Student: Which surface does this nanobody cover? Its target is the ribonuclease P protein component from Rikenellaceae.

Target: MTKVERLHTEGKKYYSYPYRLYVLDNTDGDADETVISVPKKIFKRAVKRNLVRRRTREALRHIKKECPDFAGKDILMVYTANEILEYGKIAECLSNALAKVAQGA

Starting nanobody: QVQLQESGGGLVQAGGSLRLSCAASGGSIFNYMMAWFRQAPGKAREFAAGITRIGYETDYEDSVKGRFTISRDNAKNTMYLQMNSLKPEDTAVYYCAATTGTGIAELRSPGTYFYWGKGTQVTVSS

The two are predicted to dock like this:
């Protein structure tokens, strides 16, 4: 079973616009894994999907630097908006979603 | 769970400046949107300024806009209010507050804030 399949099947679900998150504790002793999914049905062009992925990954890196409480977790992040949000907005929205994870644990 | 403590209040002449700090303990301010409220003698507690979790969005009451700047340093677990061009009508007790809300529309509503500091007095003399 792939990590993505395990996250989708067994992960705890959180929603905060524009992200749907699936979260598992990383108990395998390997490095934490983050998978960012941008649905092709919403963005047909790869350049747009890659832009959203890049902004999301950079925002996550910033958030983890400020709040290390997310260490030890594997996360699937699914972007659900039909527009490409600016970086600052992505960072703010992702922080809202991850605050739910920190409090929901 | 999070405890908030304001500092930096005092007496200042009109036109002067003060910087308020709100230090947090018992939890990370990353988990909260935060705001400053103020209460003048004989008046209701009123929103002054608010800031989202990473500071991408801020909001200000019209009477302080352009004069007050809210900021936060999540690494130092502290929020700030820089107050410039102070007027006698800015005289109030200033409270910092924290909420688990997620939308900028929730910044102004005192009912969404569960964690409050004890307040710091700001007095602006003529």
């Amino acid at each position: 079973m792939t990590k993505v399949e395990r996250l989708h099947t067994e992960g705890k679900k959180y929603y905060s616009y524009p992200y749907r998150l699936y979260v598992l504790d990383n108990t395998d002793g390997d490095a934490d894994e983050t998978v960012i999914s941008v649905p092709k049905k919403i963005f047909k062009r790869a350049v747009k999907r890659n832009l959203v992925r890049r902004r999301t990954r950079e925002a996550l890196r910033h958030i983890k630097k400020e709040c290390p409480d997310f260490a030890g977790k594997d996360i699937l992040m699914v972007y659900t908006a039909n527009e490409i949000l600016e970086y600052g907005k992505i960072a703010e929205c992702l922080s809202n979603a991850l605050a739910k994870v920190a409090q929901g644990a | 769970q999070v405890q908030l403590q304001e500092s930096g209040g005092g007496l200042v002449q009109a036109g002067g400046s003060l910087r308020l700090s709100c230090a947090a303990s018992g939890g990370s301010i990353f988990n909260y949107m935060m705001a400053w409220f103020r209460q003048a003698p004989g008046k209701a507690r009123e929103f002054a300024a608010g800031i989202t979790r990473i500071g991408y969005e801020t909001d200000y009451e019209d009477s302080v806009k352009g004069r007050f700047t809210i900021s936060r340093d999540n690494a130092k677990n502290t929020m700030y209010l820089q107050m410039n061009s102070l007027k006698p009508e800015d005289t109030a007790v200033y409270y910092c507050a924290a909420t688990t809300g997620t939308g900028i529309a929730e910044l102004r509503s005192p009912g969404t804030y569960f964690y409050w500091g004890k307040g710091t007095q700001v007095t602006v003399s003529s």

Tutor: A mostly helical patch mixing hydrophobic and polar side chains. Every structure and outcome here is computed, not measured. Numbering is sequential along each chain, and each candidate edits the best nanobody so far, the parent.

Student: Binder Thr52 hydrogen-bonds to target Glu92, and Ile54 touches target Ala91 and Glu92. How does Thr52Leu+Ile54Leu compare with the parent?

Tutor: It probably matches the parent, which stays. Leu52 loses the hydrogen bond, while Leu54 adds target Ile63 and Ser95, perhaps compensating.

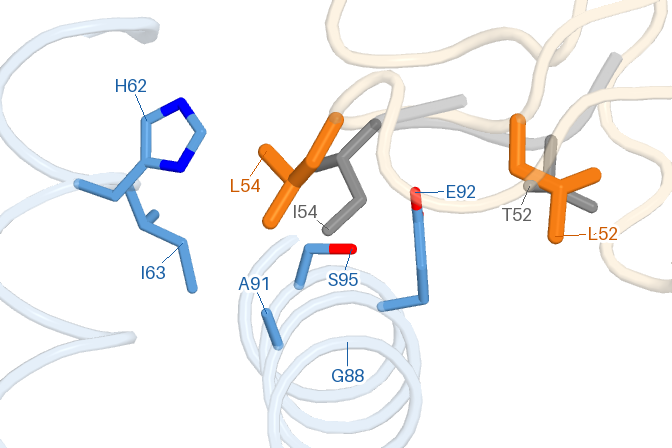
Thr52Leu+Ile54Leu near Ile63, Glu92 and Ser95, with old side chains gray, new ones orange and target residues blue. The close-ups each come from a single predicted structure, whose polar contacts are dashed; the text counts only contacts that most of the models share.

Student: What happens if Thr52Arg replaces that threonine beside target Glu92?

Tutor: Predicted binding drops sharply, with no reliable pose. Despite its complementary charge, arginine may be too long here.

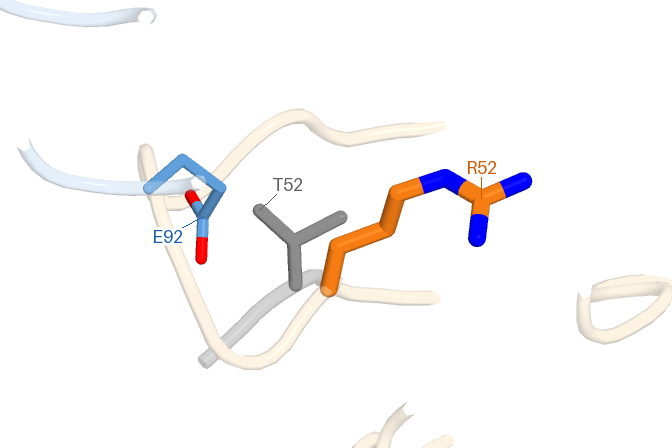
Thr52Arg on the parent's pose, beside target Glu92.

Student: Binder Phe30 touches target Ile63, Cys67, Phe70 and Ser95, while Ile54 meets Ala91 and Glu92. Is Phe30Met+Ile54Val an improvement?

Tutor: Yes, a predicted improvement, and the new parent. Met30 lies against target Ile63, Glu66 and Cys67, and Val54 keeps isoleucine's contacts. Smaller hydrophobic groups may fit better, though neither edit can be credited alone.

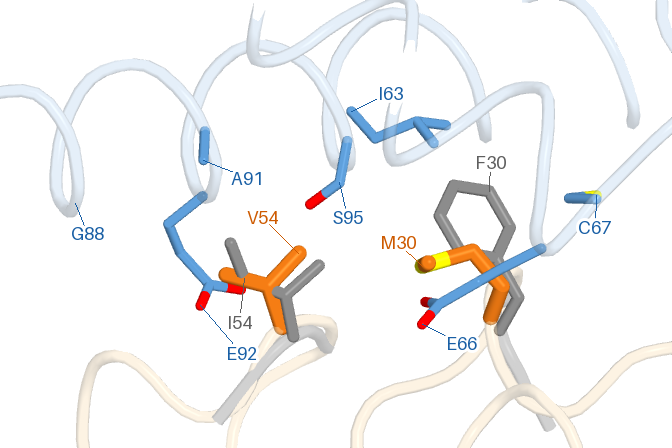
Phe30Met+Ile54Val near target Ile63, Cys67 and Ala91.

Student: Binder Asn31 only grazes target Cys67, Asp69, Ala99, Ala102 and Gln103. Which way would Asn31Phe move binding?

Tutor: Upward, the prediction says, so it carries forward. The ring rests against target Cys67, Asp69, Phe70, Ala99 and Ala102, probably covering this largely nonpolar patch better than a small amide can.

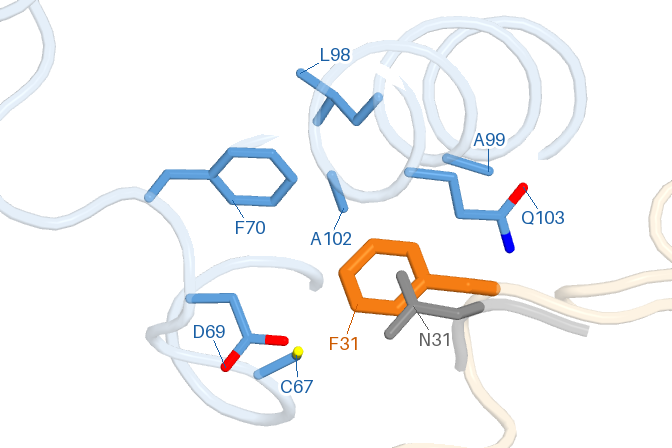
Asn31Phe near target Cys67, Phe70 and Ala99.

Student: Binder Arg53 hydrogen-bonds to target Asn96, and Tyr56 to target Glu86. True or false: Arg53Tyr+Tyr56Val favors binding.

Tutor: False; it is predicted to disfavor binding strongly, leaving no credible complex. Losing both side-chain bonds could be responsible.

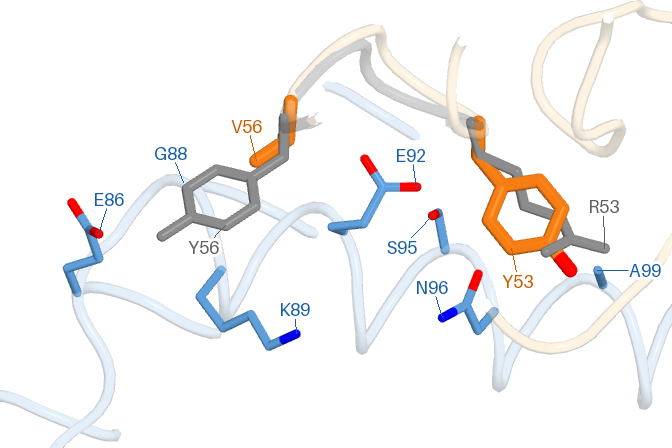
Arg53Tyr+Tyr56Val on the parent's pose, near target Glu86 and Asn96.

Student: Binder Thr52 still bonds to target Glu92. How does Thr52Leu fare alone?

Tutor: It probably falls far below the parent, and its placement is uncertain. The lost hydroxyl may matter, but leucine is tolerated alongside Ile54Leu in the starting design, so the cost seems to depend on context.

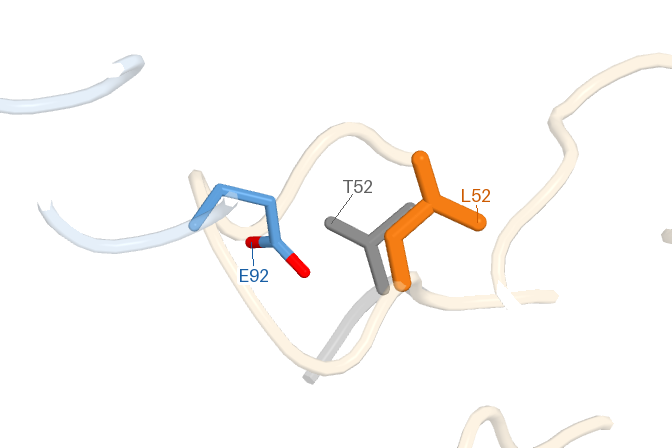
Thr52Leu on the parent's pose, beside target Glu92.

Student: Binder Val54 touches target Ala91 and Glu92, and Thr102 touches target Asn96. What happens with Val54Leu+Thr102Asp?

Tutor: Predicted binding decreases. Leu54 adds target Ile63 and Ser95, and Asp102 still meets Asn96, but binder Tyr56 loses its hold on target Glu86. A shifted loop or extra negative charge near an acidic surface might be why.

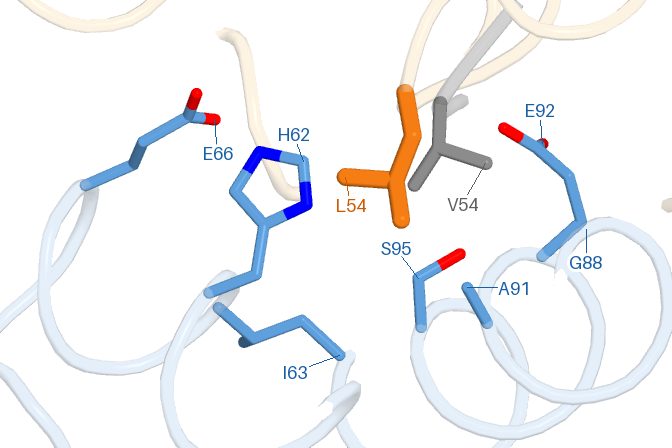
Val54Leu near target Ile63, Ala91 and Ser95.

Student: Binder Met30 now touches target Ile63 and Cys67, while Phe31 covers the patch around target Phe70 and Ala99. Is Met30Ile+Phe31Met an improvement?

Tutor: Yes, by prediction, and it becomes the parent. Ile30 meets target Ile63 and Glu66, and Met31 meets Cys67 and Ala99. Binder Ser28 and Thr100 gain target Cys67 and Gln103 respectively, so the loops may settle better even though position 31 touches less.

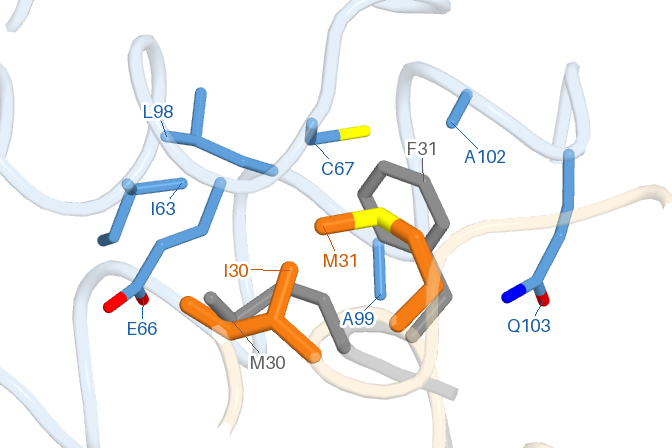
Met30Ile+Phe31Met near target Ile63, Cys67 and Ala99.

Student: Binder Arg53 and Thr102 both contact target Asn96. Where would Arg53Tyr+Thr102Ser take binding?

Tutor: Steeply downward in the prediction, with no dependable pose. A rigid ring may fail to replace arginine's bonding, though the serine could contribute.

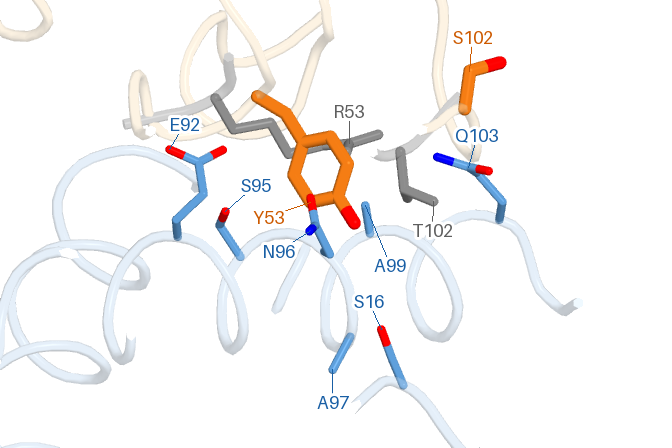
Arg53Tyr+Thr102Ser on the parent's pose, near target Asn96 and Ala99.

Student: Binder Gly27 has no lasting contact, while Gly55 bonds through its backbone to target Glu92. True or false: Gly27Ser+Gly55Val favors binding.

Tutor: False; modelled binding is far worse, and no clear arrangement emerges. A side chain at 55 may distort the turn around Glu92, but that edit isn't isolated.

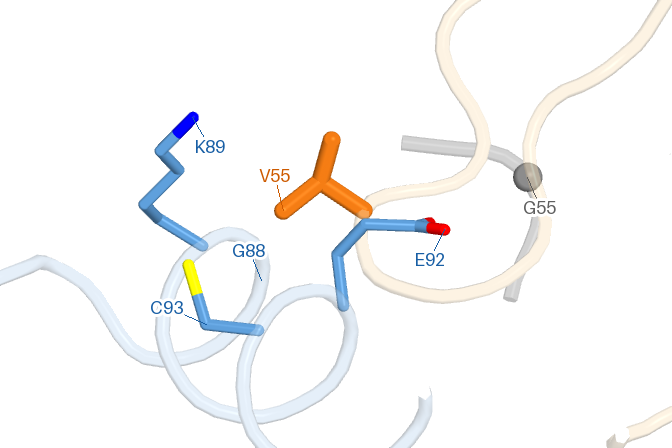
Gly55Val on the parent's pose, near target Lys89 and Glu92.

Student: Binder Met31 touches target Cys67 and Ala99, and Tyr56 lies across target Glu86, Gly88, Lys89 and Glu92. How does Met31Glu+Tyr56Gln compare?

Tutor: It probably underperforms badly, with no trustworthy docking. Putting charge on a nonpolar patch and removing the broad ring are both plausible costs.

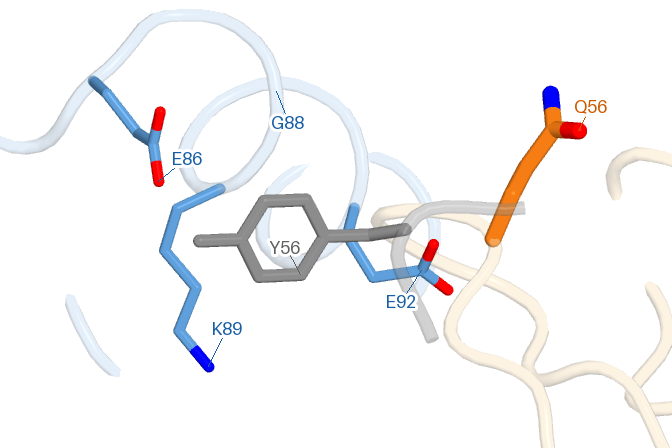
Tyr56Gln on the parent's pose, near target Glu86 and Lys89.

Student: Binder Arg53 runs along target Ser95, Asn96 and Ala99. What happens with Arg53Val?

Tutor: Expected binding falls greatly, and the pose is unresolved. Valine presumably lacks the reach, and its side chain cannot hydrogen-bond to Asn96.

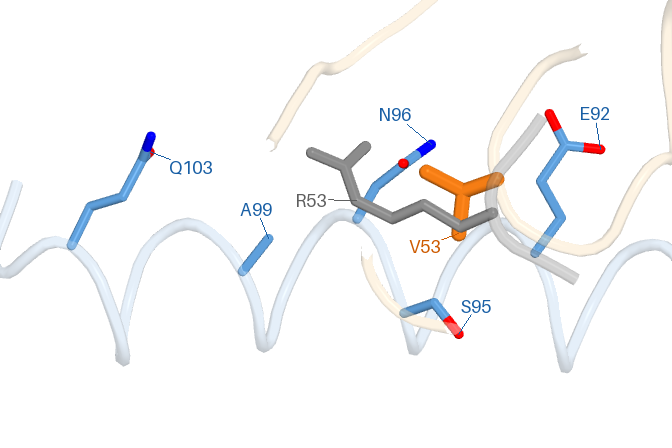
Arg53Val near target Ser95, Asn96 and Ala99.

Student: Is Arg53Lys+Tyr56His, changing the hydrogen-bond partners of target Asn96 and Glu86, an improvement?

Tutor: No, a large predicted regression, without a convincing complex. A positive charge and a ring remain, but the shorter side chains may miss their partners.

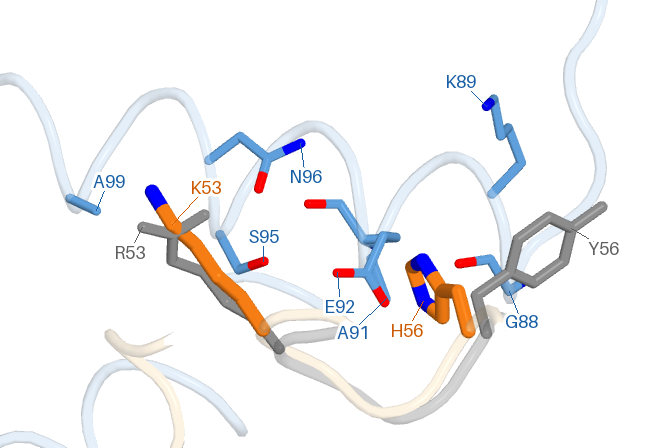
Arg53Lys+Tyr56His on the parent's pose, near target Lys89 and Asn96.

Student: Binder Ser28 touches target Cys67, and Thr52 bonds to target Glu92. Which way would Ser28Arg+Thr52Ser move binding?

Tutor: Probably nowhere; the prediction stays flat and the parent remains. Arg28 keeps the Cys67 contact and bonds to the backbone of target Glu66, without evident net benefit. Ser52 retains the Glu92 bond, suggesting a small hydroxyl side chain suffices.

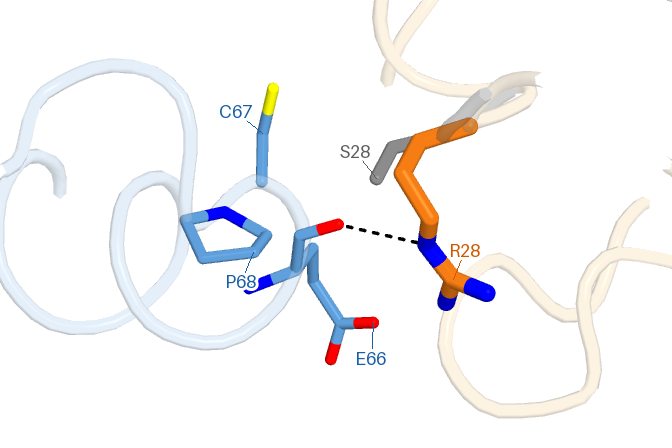
Ser28Arg near target Glu66 and Cys67.

Student: Binder Thr52 and Gly55 both bond to target Glu92. True or false: Thr52Ile+Gly55Gln favors binding.

Tutor: False; computed binding suffers heavily, with no settled placement. Removing the hydroxyl or crowding the turn could disrupt the grip on Glu92.

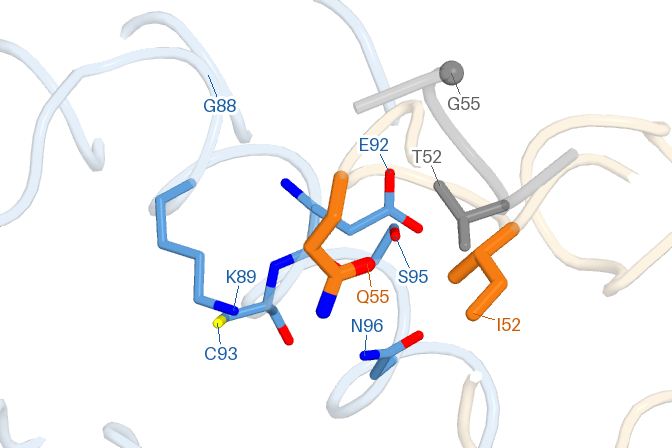
Thr52Ile+Gly55Gln on the parent's pose, around target Glu92.

Student: How does Arg53Lys alone compare, given arginine's bond to target Asn96?

Tutor: It probably trails the parent by far, and no reliable pose appears. Charge alone seems insufficient; arginine's flat guanidinium group may offer bonding and packing that lysine cannot.

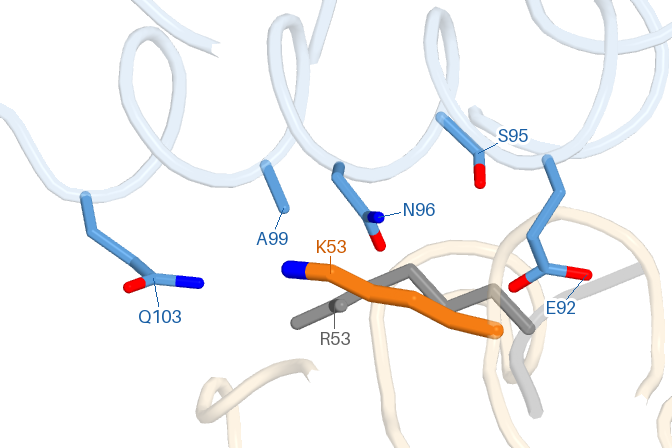
Arg53Lys on the parent's pose, near target Ser95 and Asn96.

Student: Binder Thr100 touches target Gln103. What happens with Thr100Asn?

Tutor: Predicted binding stays put, as does the parent. Asn100 also touches Gln103, so either small polar residue seems adequate.

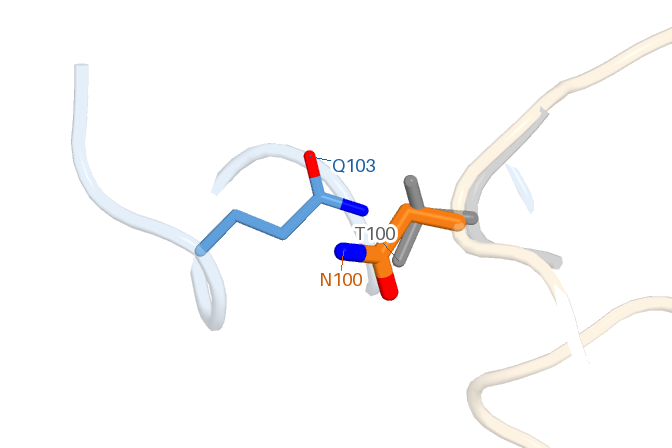
Thr100Asn beside target Gln103.

Student: Which design comes out best overall?

Tutor: The one carrying Phe30Ile+Asn31Met+Ile54Val. It is predicted to bind far better than the start, with a confidently modelled interface.

Final nanobody: QVQLQESGGGLVQAGGSLRLSCAASGGSIIMYMMAWFRQAPGKAREFAAGITRVGYETDYEDSVKGRFTISRDNAKNTMYLQMNSLKPEDTAVYYCAATTGTGIAELRSPGTYFYWGKGTQVTVSS

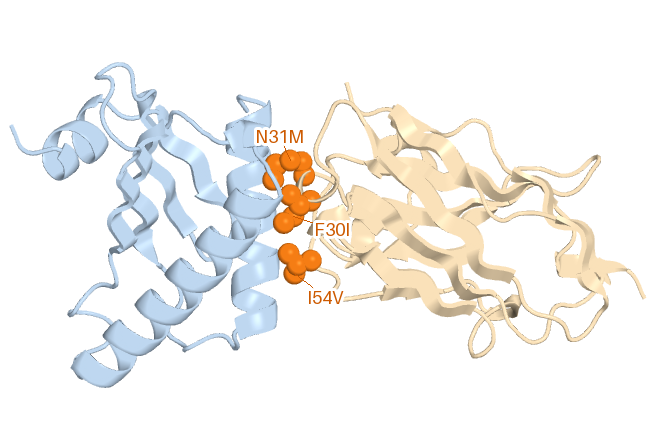
The final complex, with the target pale blue, the binder pale orange and side chains that differ from the start as orange spheres.

Student: So what does this target want from a binder?

Tutor: The predictions favor a CDR2 loop that cradles target Glu92, using a small hydroxyl side chain at binder position 52 and backbone hydrogen bonds from 53 through 56. Within that loop they favor arginine at 53 against target Asn96, a compact hydrophobic residue at 54, glycine at 55, and tyrosine at 56 reaching target Glu86. The evidence for 54 through 56 comes only from paired edits.

In CDR1 they favor hydrophobic side chains at 30 and 31, against target Ile63, Cys67 and Ala99, with isoleucine and methionine the best pair tried. Binder positions 28 and 100 appear more forgiving.

They argue against replacing Arg53, even with lysine, and generally against bulk at 52. Less certainly, they disfavor a side chain at 55, losing the tyrosine at 56, and acidic residues at 31 or 102.